# Tuning a minibinder against HupH

The starting design was a 66-residue helical minibinder set against the HupH hydrogenase expression protein C-terminal domain-containing protein from Thioalkalivibrio. All structures and effects on binding described here were computed, not measured.

Target sequence: MSGLDGIPVRIEAPEFDGEDVITGMADALLREIHAHLVNLHERSESHTIDLKGLPLTEADRRQLREALGRGEVSMTVEAAGPTEAYETAYGGVWWIDYQNLLGSTALTHIEIARVPAIAPTHPEDIADALERLGEALNDRKPQTDNPPPD

Starting binder: SYDDYLLTKEELEEVLARLESMEDTEDVRDLIEGTEKGINMYESGRVSGRQIYTLGIMINSFFKSQ

Predicted structure:
């Protein structure tokens, strides 16, 4: 029995990056999103999925983003870092990237809602605008190319 | 709801104390800086609702993942 000792097999395992593995989480999330869309449509119930707390690889995240696509509305909210939100190809499903102070994405939400919660103006900001615009109007004279008739 | 993330100054001060007691990581340092900025907004009297909301979102997500 001598034929087996002549050929060493040198197989180096390829360098494995677990972040390139598709785990099925994107498919599971799409089914969850569909269930939440039913709730939004039937009961006006919004829901938020925080992707940071989930066991998503980078490949899963890309798969989910590509599957959801991009729809008609996008917005940027200039907070401490820019928050970028867009409606996906599915109405009522929003992709929201919250950026930290260093400019990188700190977390991503999938929000199932008619309007993302960050979009409406906070009452304190409205009160500030009332004061500032009122002051501006007190300093202005009406401007028109056509003087008012007597 | 939106209001659930609008932390008061006192709540931000509690968050800051908790973060300062934790191990020094990049995520903790980033939240300390953000939380300090939130407290400074209240102290200056010029509070941005969206900035406090965004900070609240980040704080909540961080502690849920601990």
């Amino acid at each position: 029995m001598s034929g087996l000792d002549g050929i060493p097999v040198r197989i180096e395992a390829p360098e494995f990056d677990g972040e390139d593995v598709i785990t099925g989480m994107a498919d599971a999330l799409l089914r969850e999103i569909h269930a939440h869309l039913v709730n939004l449509h039937e009961r006006s119930e919004s829901h938020t999925i925080d992707l940071k707390g989930l066991p998503l690889t980078e490949a899963d995240r890309r798969q989910l983003r590509e599957a959801l696509g991009r729809g008609e509305v996008s917005m940027t909210v200039e907070a401490a870092g820019p928050t970028e939100a867009y409606e996906t190809a599915y109405g009522g499903v929003w992709w929201i990237d919250y950026q930290n102070l260093l400019g990188s994405t700190a977390l991503t939400h999938i929000e199932i809602a008619r309007v993302p919660a960050i979009a409406p103006t906070h009452p304190e900001d409205i009160a500030d605008a009332l004061e500032r615009l009122g002051e501006a109007l007190n300093d202005r004279k009406p401007q028109t190319d056509n003087p008012p008739p007597d | 709801s939106y209001d659930d993330y609008l932390l008061t100054k006192e709540e931000l001060e509690e968050v800051l104390a908790r973060l300062e007691s934790m191990e020094d990581t990049e995520d903790v340092r980033d939240l300390i800086e953000g939380t300090e900025k939130g407290i400074n907004m209240y102290e200056s009297g010029r509070v941005s609702g969206r900035q406090i909301y965004t900070l609240g979102i980040m704080i909540n997500s961080f502690f849920k993942s601990q």

The binder's third helix supplied most of the interface. Its Q51, T54, I57 and M58 covered a largely nonpolar target patch that included A79, Y98 and L107, while its R50 and Y53 met the target loop running from A117 to H122. The binder's Y2 and L6 also leaned on that loop, and D30 and E33, on its second helix, reached another target loop at N100 and L101.

Each variant was compared with the parent sequence, meaning the best design up to that point. Mutations always refer to the binder.

1. E33D+S61Q underperformed the starting design in silico. In the parent, E33 rested against target L101 and S61 hydrogen-bonded to target D50. The variant could not be placed reliably on the target, so its contacts offered no explanation, and neither mutation could be singled out.

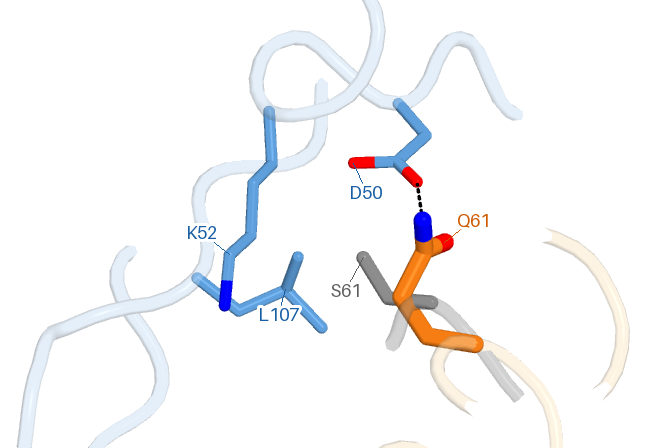
S61Q near target D50, K52 and L107, with the old side chain in gray, the new one in orange and target residues in blue. Dashes in these pictures mark polar contacts in a single prediction; some don't hold up in repeat predictions, and the text doesn't count them.

2. E33L alone made no appreciable difference in silico. The glutamate on the second helix had lain against target L101, whereas leucine only grazed it. A nonpolar side chain looked a natural partner for L101, but it made no closer contact here and was not kept.

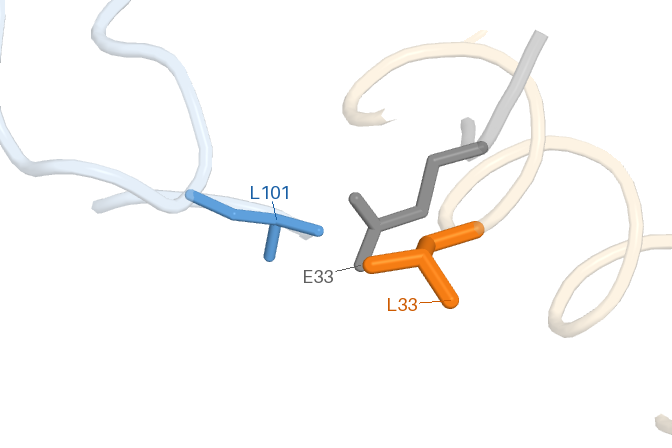
E33L beside target L101.

3. I57Y was expected to reduce affinity sharply. The isoleucine had fitted against Y98, L107 and H109 on the target's strands, and with tyrosine no dependable binding arrangement emerged. The larger, hydroxyl-tipped ring may have been too much for that space.

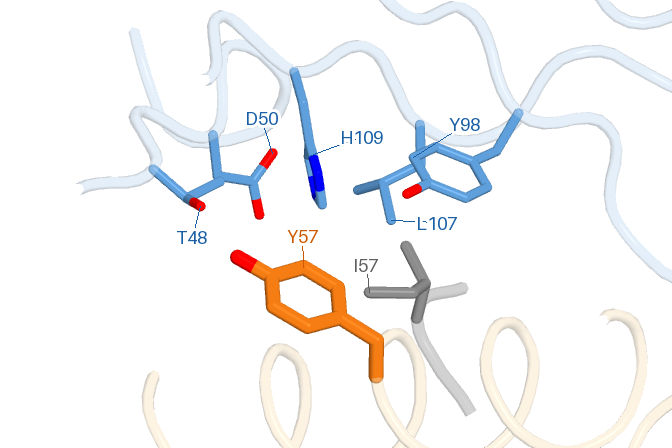
I57Y with target T48, D50, Y98, L107 and H109.

4. With Y2F, predicted performance stayed level. Phenylalanine preserved this loop residue's contacts with target A117 and H122 and added P120, suggesting that the hydroxyl was dispensable in this parent. Elsewhere, binder D30 gained a hydrogen bond to target N100, and binder I57 lost touch with target H109. The parent sequence stood.

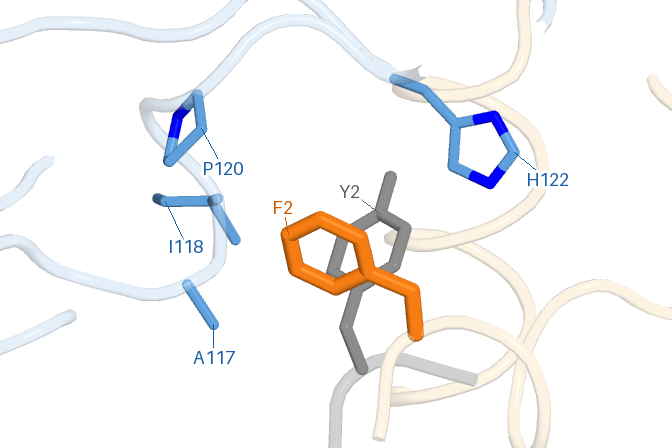
Y2F with target A117, I118, P120 and H122.

5. S48N performed much like the parent in silico and was set aside. From the loop just before the third helix, both serine and asparagine merely brushed target D125. Binder E26 picked up a contact with target L102, while binder S61 lost its hydrogen bond to target D50.

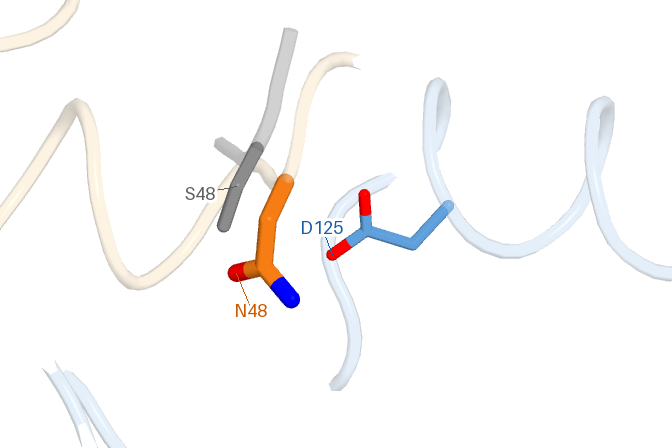
S48N beside target D125.

6. T54I outperformed the parent in silico. Threonine had touched target A79 and Y98, and isoleucine held both while also reaching V77. Both residues branch close to the backbone, but isoleucine is larger and wholly nonpolar, which probably suited this greasy patch. Although binder I57 lost its contact with target H109, the variant became the parent sequence.

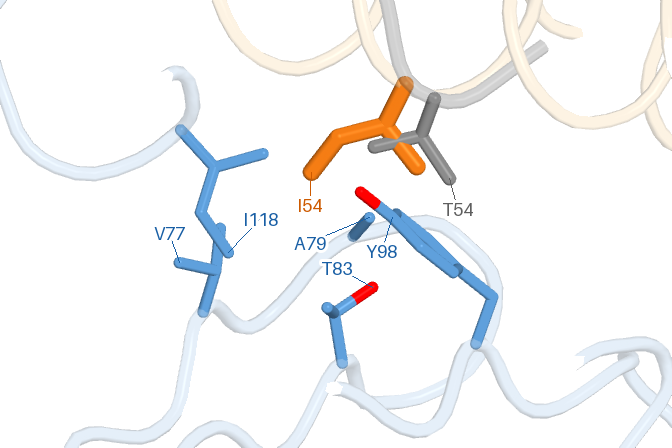
T54I among target V77, A79, T83, Y98 and I118.

7. R50L was expected to reduce affinity relative to that new parent. Arginine had hydrogen-bonded to target T121 and to the backbone of I118, A119 and P120. Leucine made nonpolar contact with target V77 and I118 and kept a main-chain bond to D125, but its side chain could form no hydrogen bonds. Leaving the loop without a polar partner here was the likely cost.

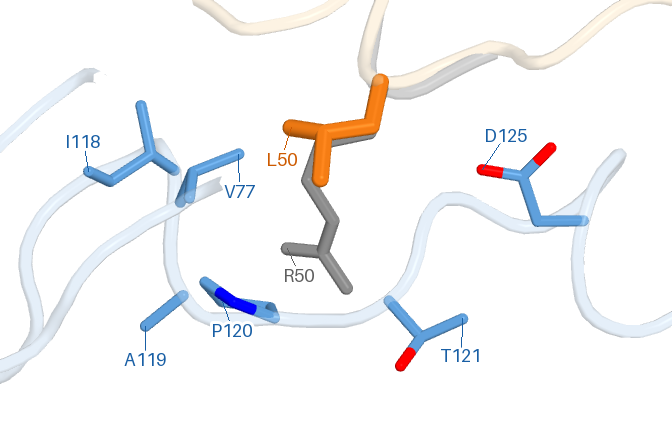
R50L with target V77, I118, A119, P120, T121 and D125.

8. The pair E10K+Q51Y underperformed in silico. Position 10, on the first helix, had no lasting contact with the target in either form. Tyrosine at 51 added target A80 to the existing A79 contact, while binder I54 shifted from A79 to A80. Either that rearrangement or the charge reversal at 10 could have been responsible.

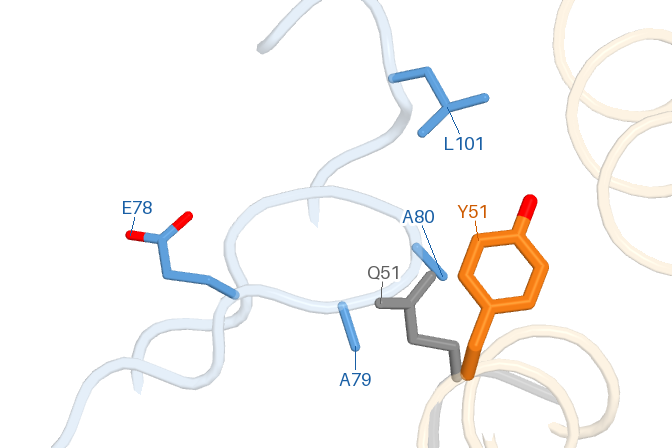
Q51Y with target E78, A79, A80 and L101.

9. Y2Q left predicted affinity about where it was. In this parent, tyrosine only skimmed target A117, P120 and H122. Glutamine hydrogen-bonded to the A117 backbone and settled against H122, but the closer contacts brought no evident benefit, and tyrosine stayed.

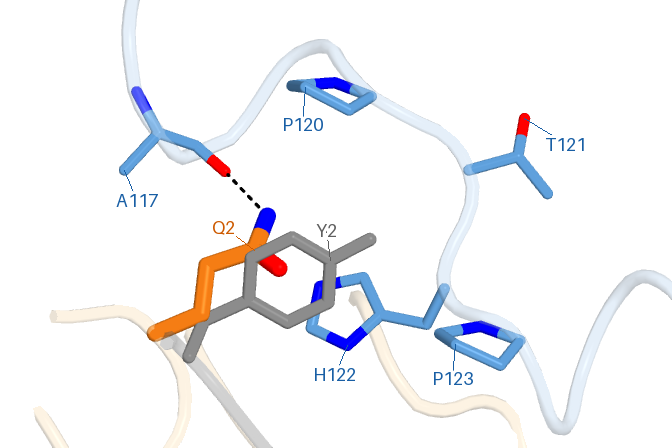
Y2Q with target A117, P120, T121, H122 and P123.

10. Y2I matched the parent in silico and was not adopted. Isoleucine replaced the tyrosine's light touches with a firmer one on target H122. Aromatic, polar and aliphatic side chains had now fared alike, suggesting that little depended on this position.

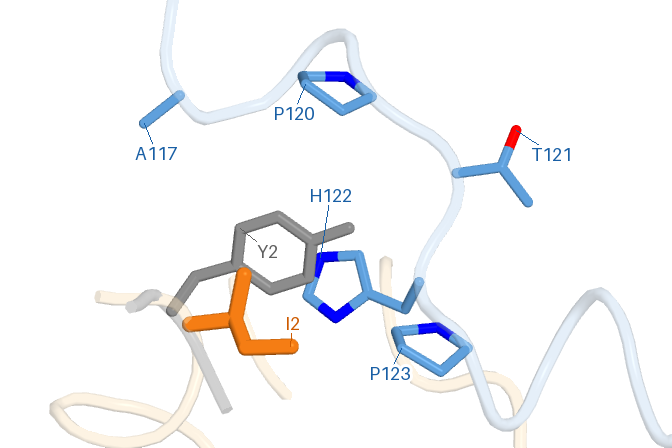
Y2I with target A117, P120, T121, H122 and P123.

11. For E33R, little change in affinity was expected. Arginine lay against target L101 just as glutamate had. Since the charge could be reversed without consequence, the contact probably used the side chain's carbon stem. The parent sequence was retained.

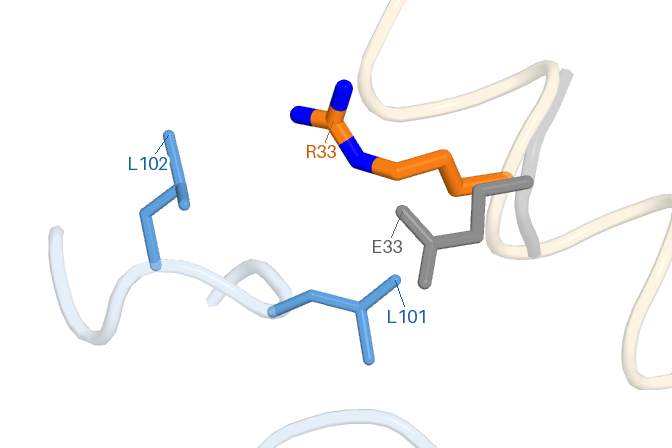
E33R beside target L101 and L102.

12. R50Q came out even with the parent in silico. Glutamine kept the contact with target V77, the hydrogen bond to the I118 backbone and the main-chain bond to D125. Arginine's other hydrogen bonds disappeared, as did some contacts elsewhere, including a salt bridge from binder R46 to target D128. Set beside R50L, this suggested that a polar side chain with a partial hold on the loop was enough. Arginine remained in the parent.

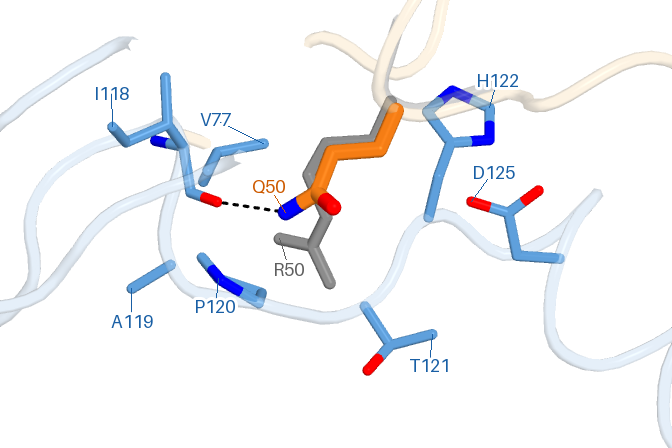
R50Q with target V77, the I118 to H122 stretch and D125.

13. K64Q had no clear effect on predicted affinity and was left behind. Neither residue, near the end of the third helix, engaged the target consistently. The salt bridge between binder R46 and target D128 was again lost without penalty, hinting that it contributed little.

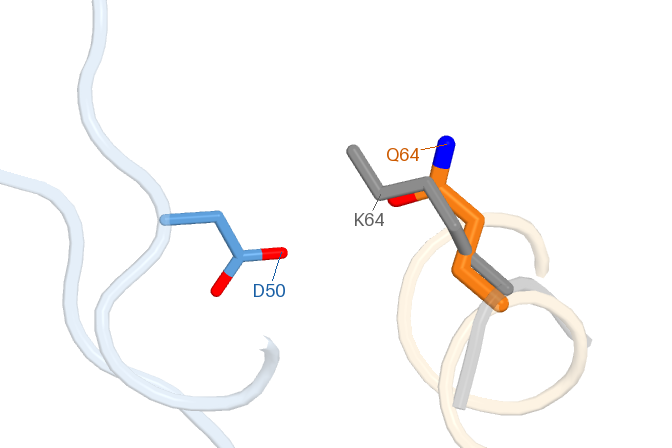
K64Q shown with target D50.

14. Y53I was expected to enhance affinity. Tyrosine had covered target A117 and I118, whereas isoleucine made only glancing contact with H122, so the local contacts did not explain the gain. However, binder Y2 now reached target I118 and hydrogen-bonded to T48, and binder D30 closed against target L101. Removing the large ring from the third helix may have let other residues seat better. Y53I joined T54I in the parent sequence.

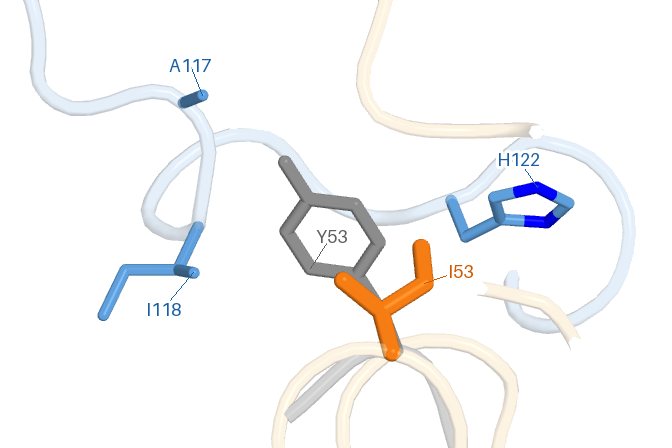
Y53I with target A117, I118 and H122.

15. D30F underperformed the updated parent in silico. Aspartate had touched target N100 and L101 and hydrogen-bonded to the L101 backbone. Phenylalanine kept only the N100 contact, and binder E26 came away from target L102. A bulky, rigid ring plausibly hindered the fit between the second helix and this loop.

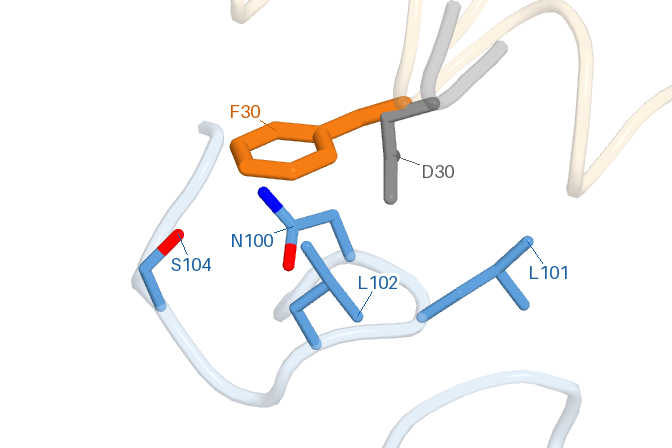
D30F with target N100, L101, L102 and S104.

16. Together, E33L+G49K outperformed the parent in silico. Leucine at 33 maintained the contact with target L101. At the start of the third helix, lysine kept glycine's main-chain hydrogen bond to target D125, stretched along H122, E124 and D125, and formed a salt bridge with E124. Binder D30 meanwhile traded its hold on target L101 for a hydrogen bond to N100. A positive charge beside the target's acidic helix was a plausible source of the gain, since E33L had been neutral in an earlier parent, but G49K was never tested alone. Both mutations were carried forward.

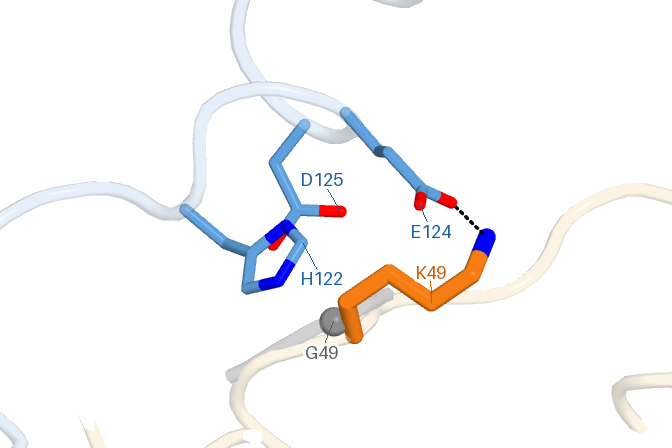
G49K with target H122, E124 and D125.

17. D30E was on a par with the parent in silico. The longer side chain touched target N100 and L102 and hydrogen-bonded to the backbone of L101 and L102, giving up aspartate's bond to N100. Binder Q51 also lost a hydrogen bond to the target's E78 backbone. The exchange brought no net benefit and was not kept.

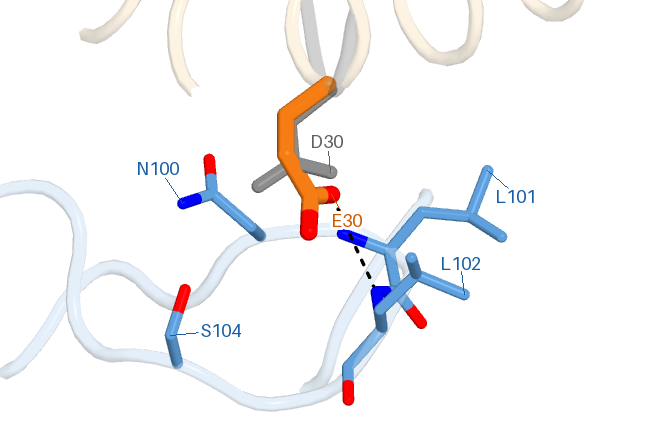
D30E with target N100, L101, L102 and S104.

18. D30G was expected to enhance affinity. Glycine gave up the hydrogen bond to target N100 and only brushed N100 and L102, and binder Q51 again lost its bond to target E78. In return, binder L33 reached target L102 and binder K37 hydrogen-bonded to the backbone of target A79. Glycine usually destabilizes a helix, but removing the side chain may have let the second helix sit more favorably against the target. The mutation was kept.

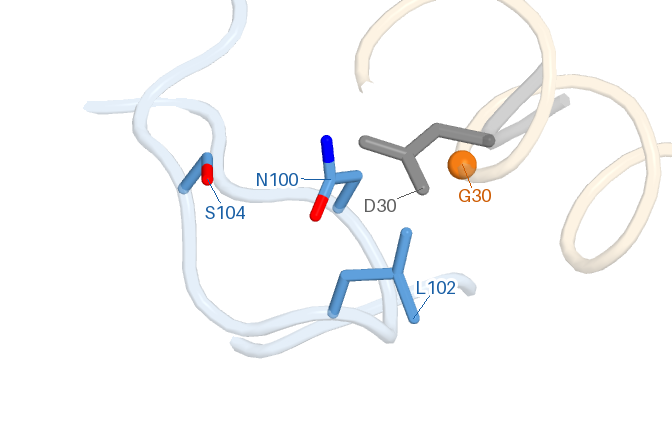
D30G with target N100, L102 and S104.

That last variant was the best overall. It carried D30G+E33L+G49K+Y53I+T54I, far outperformed the starting design in silico and had a confidently predicted interface.

Final binder: SYDDYLLTKEELEEVLARLESMEDTEDVRGLILGTEKGINMYESGRVSKRQIIILGIMINSFFKSQ

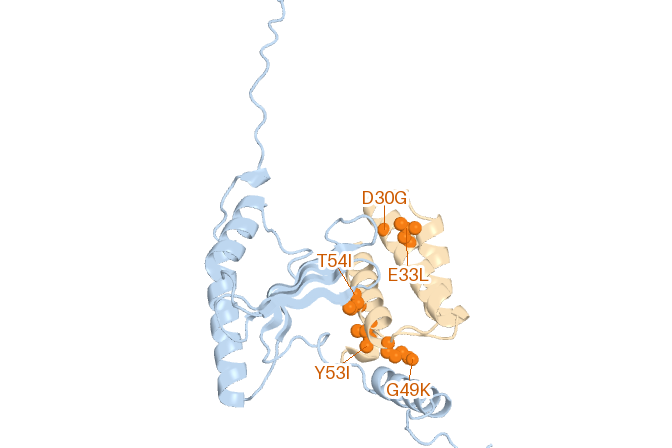
The final complex, with the target in pale blue, the binder in pale orange and side chains that differ from the start as orange spheres.

Overall, the predictions favored a binder whose third helix laid nonpolar side chains across the target's strands. Binder I54, I57 and M58 formed that core, against target V77, A79, Y98, A106 and L107. Isoleucine was preferred to threonine at 54, and strongly preferred to tyrosine at 57. Beside the core, binder position 50 called for a hydrogen-bonding side chain, arginine or glutamine, to engage the target backbone around I118.

Toward the edges, the predictions favored lysine at binder position 49, facing target E124 and D125, in combination with leucine at 33, facing target L101 and L102. They also rewarded less bulk at two binder positions, with isoleucine at 53 and glycine at 30, and were indifferent to the substitutions tried at 2, 48 and 64. The features to avoid were aromatic rings at 30, 53 and 57, a nonpolar leucine at 50, and the pairs E33D+S61Q and E10K+Q51Y.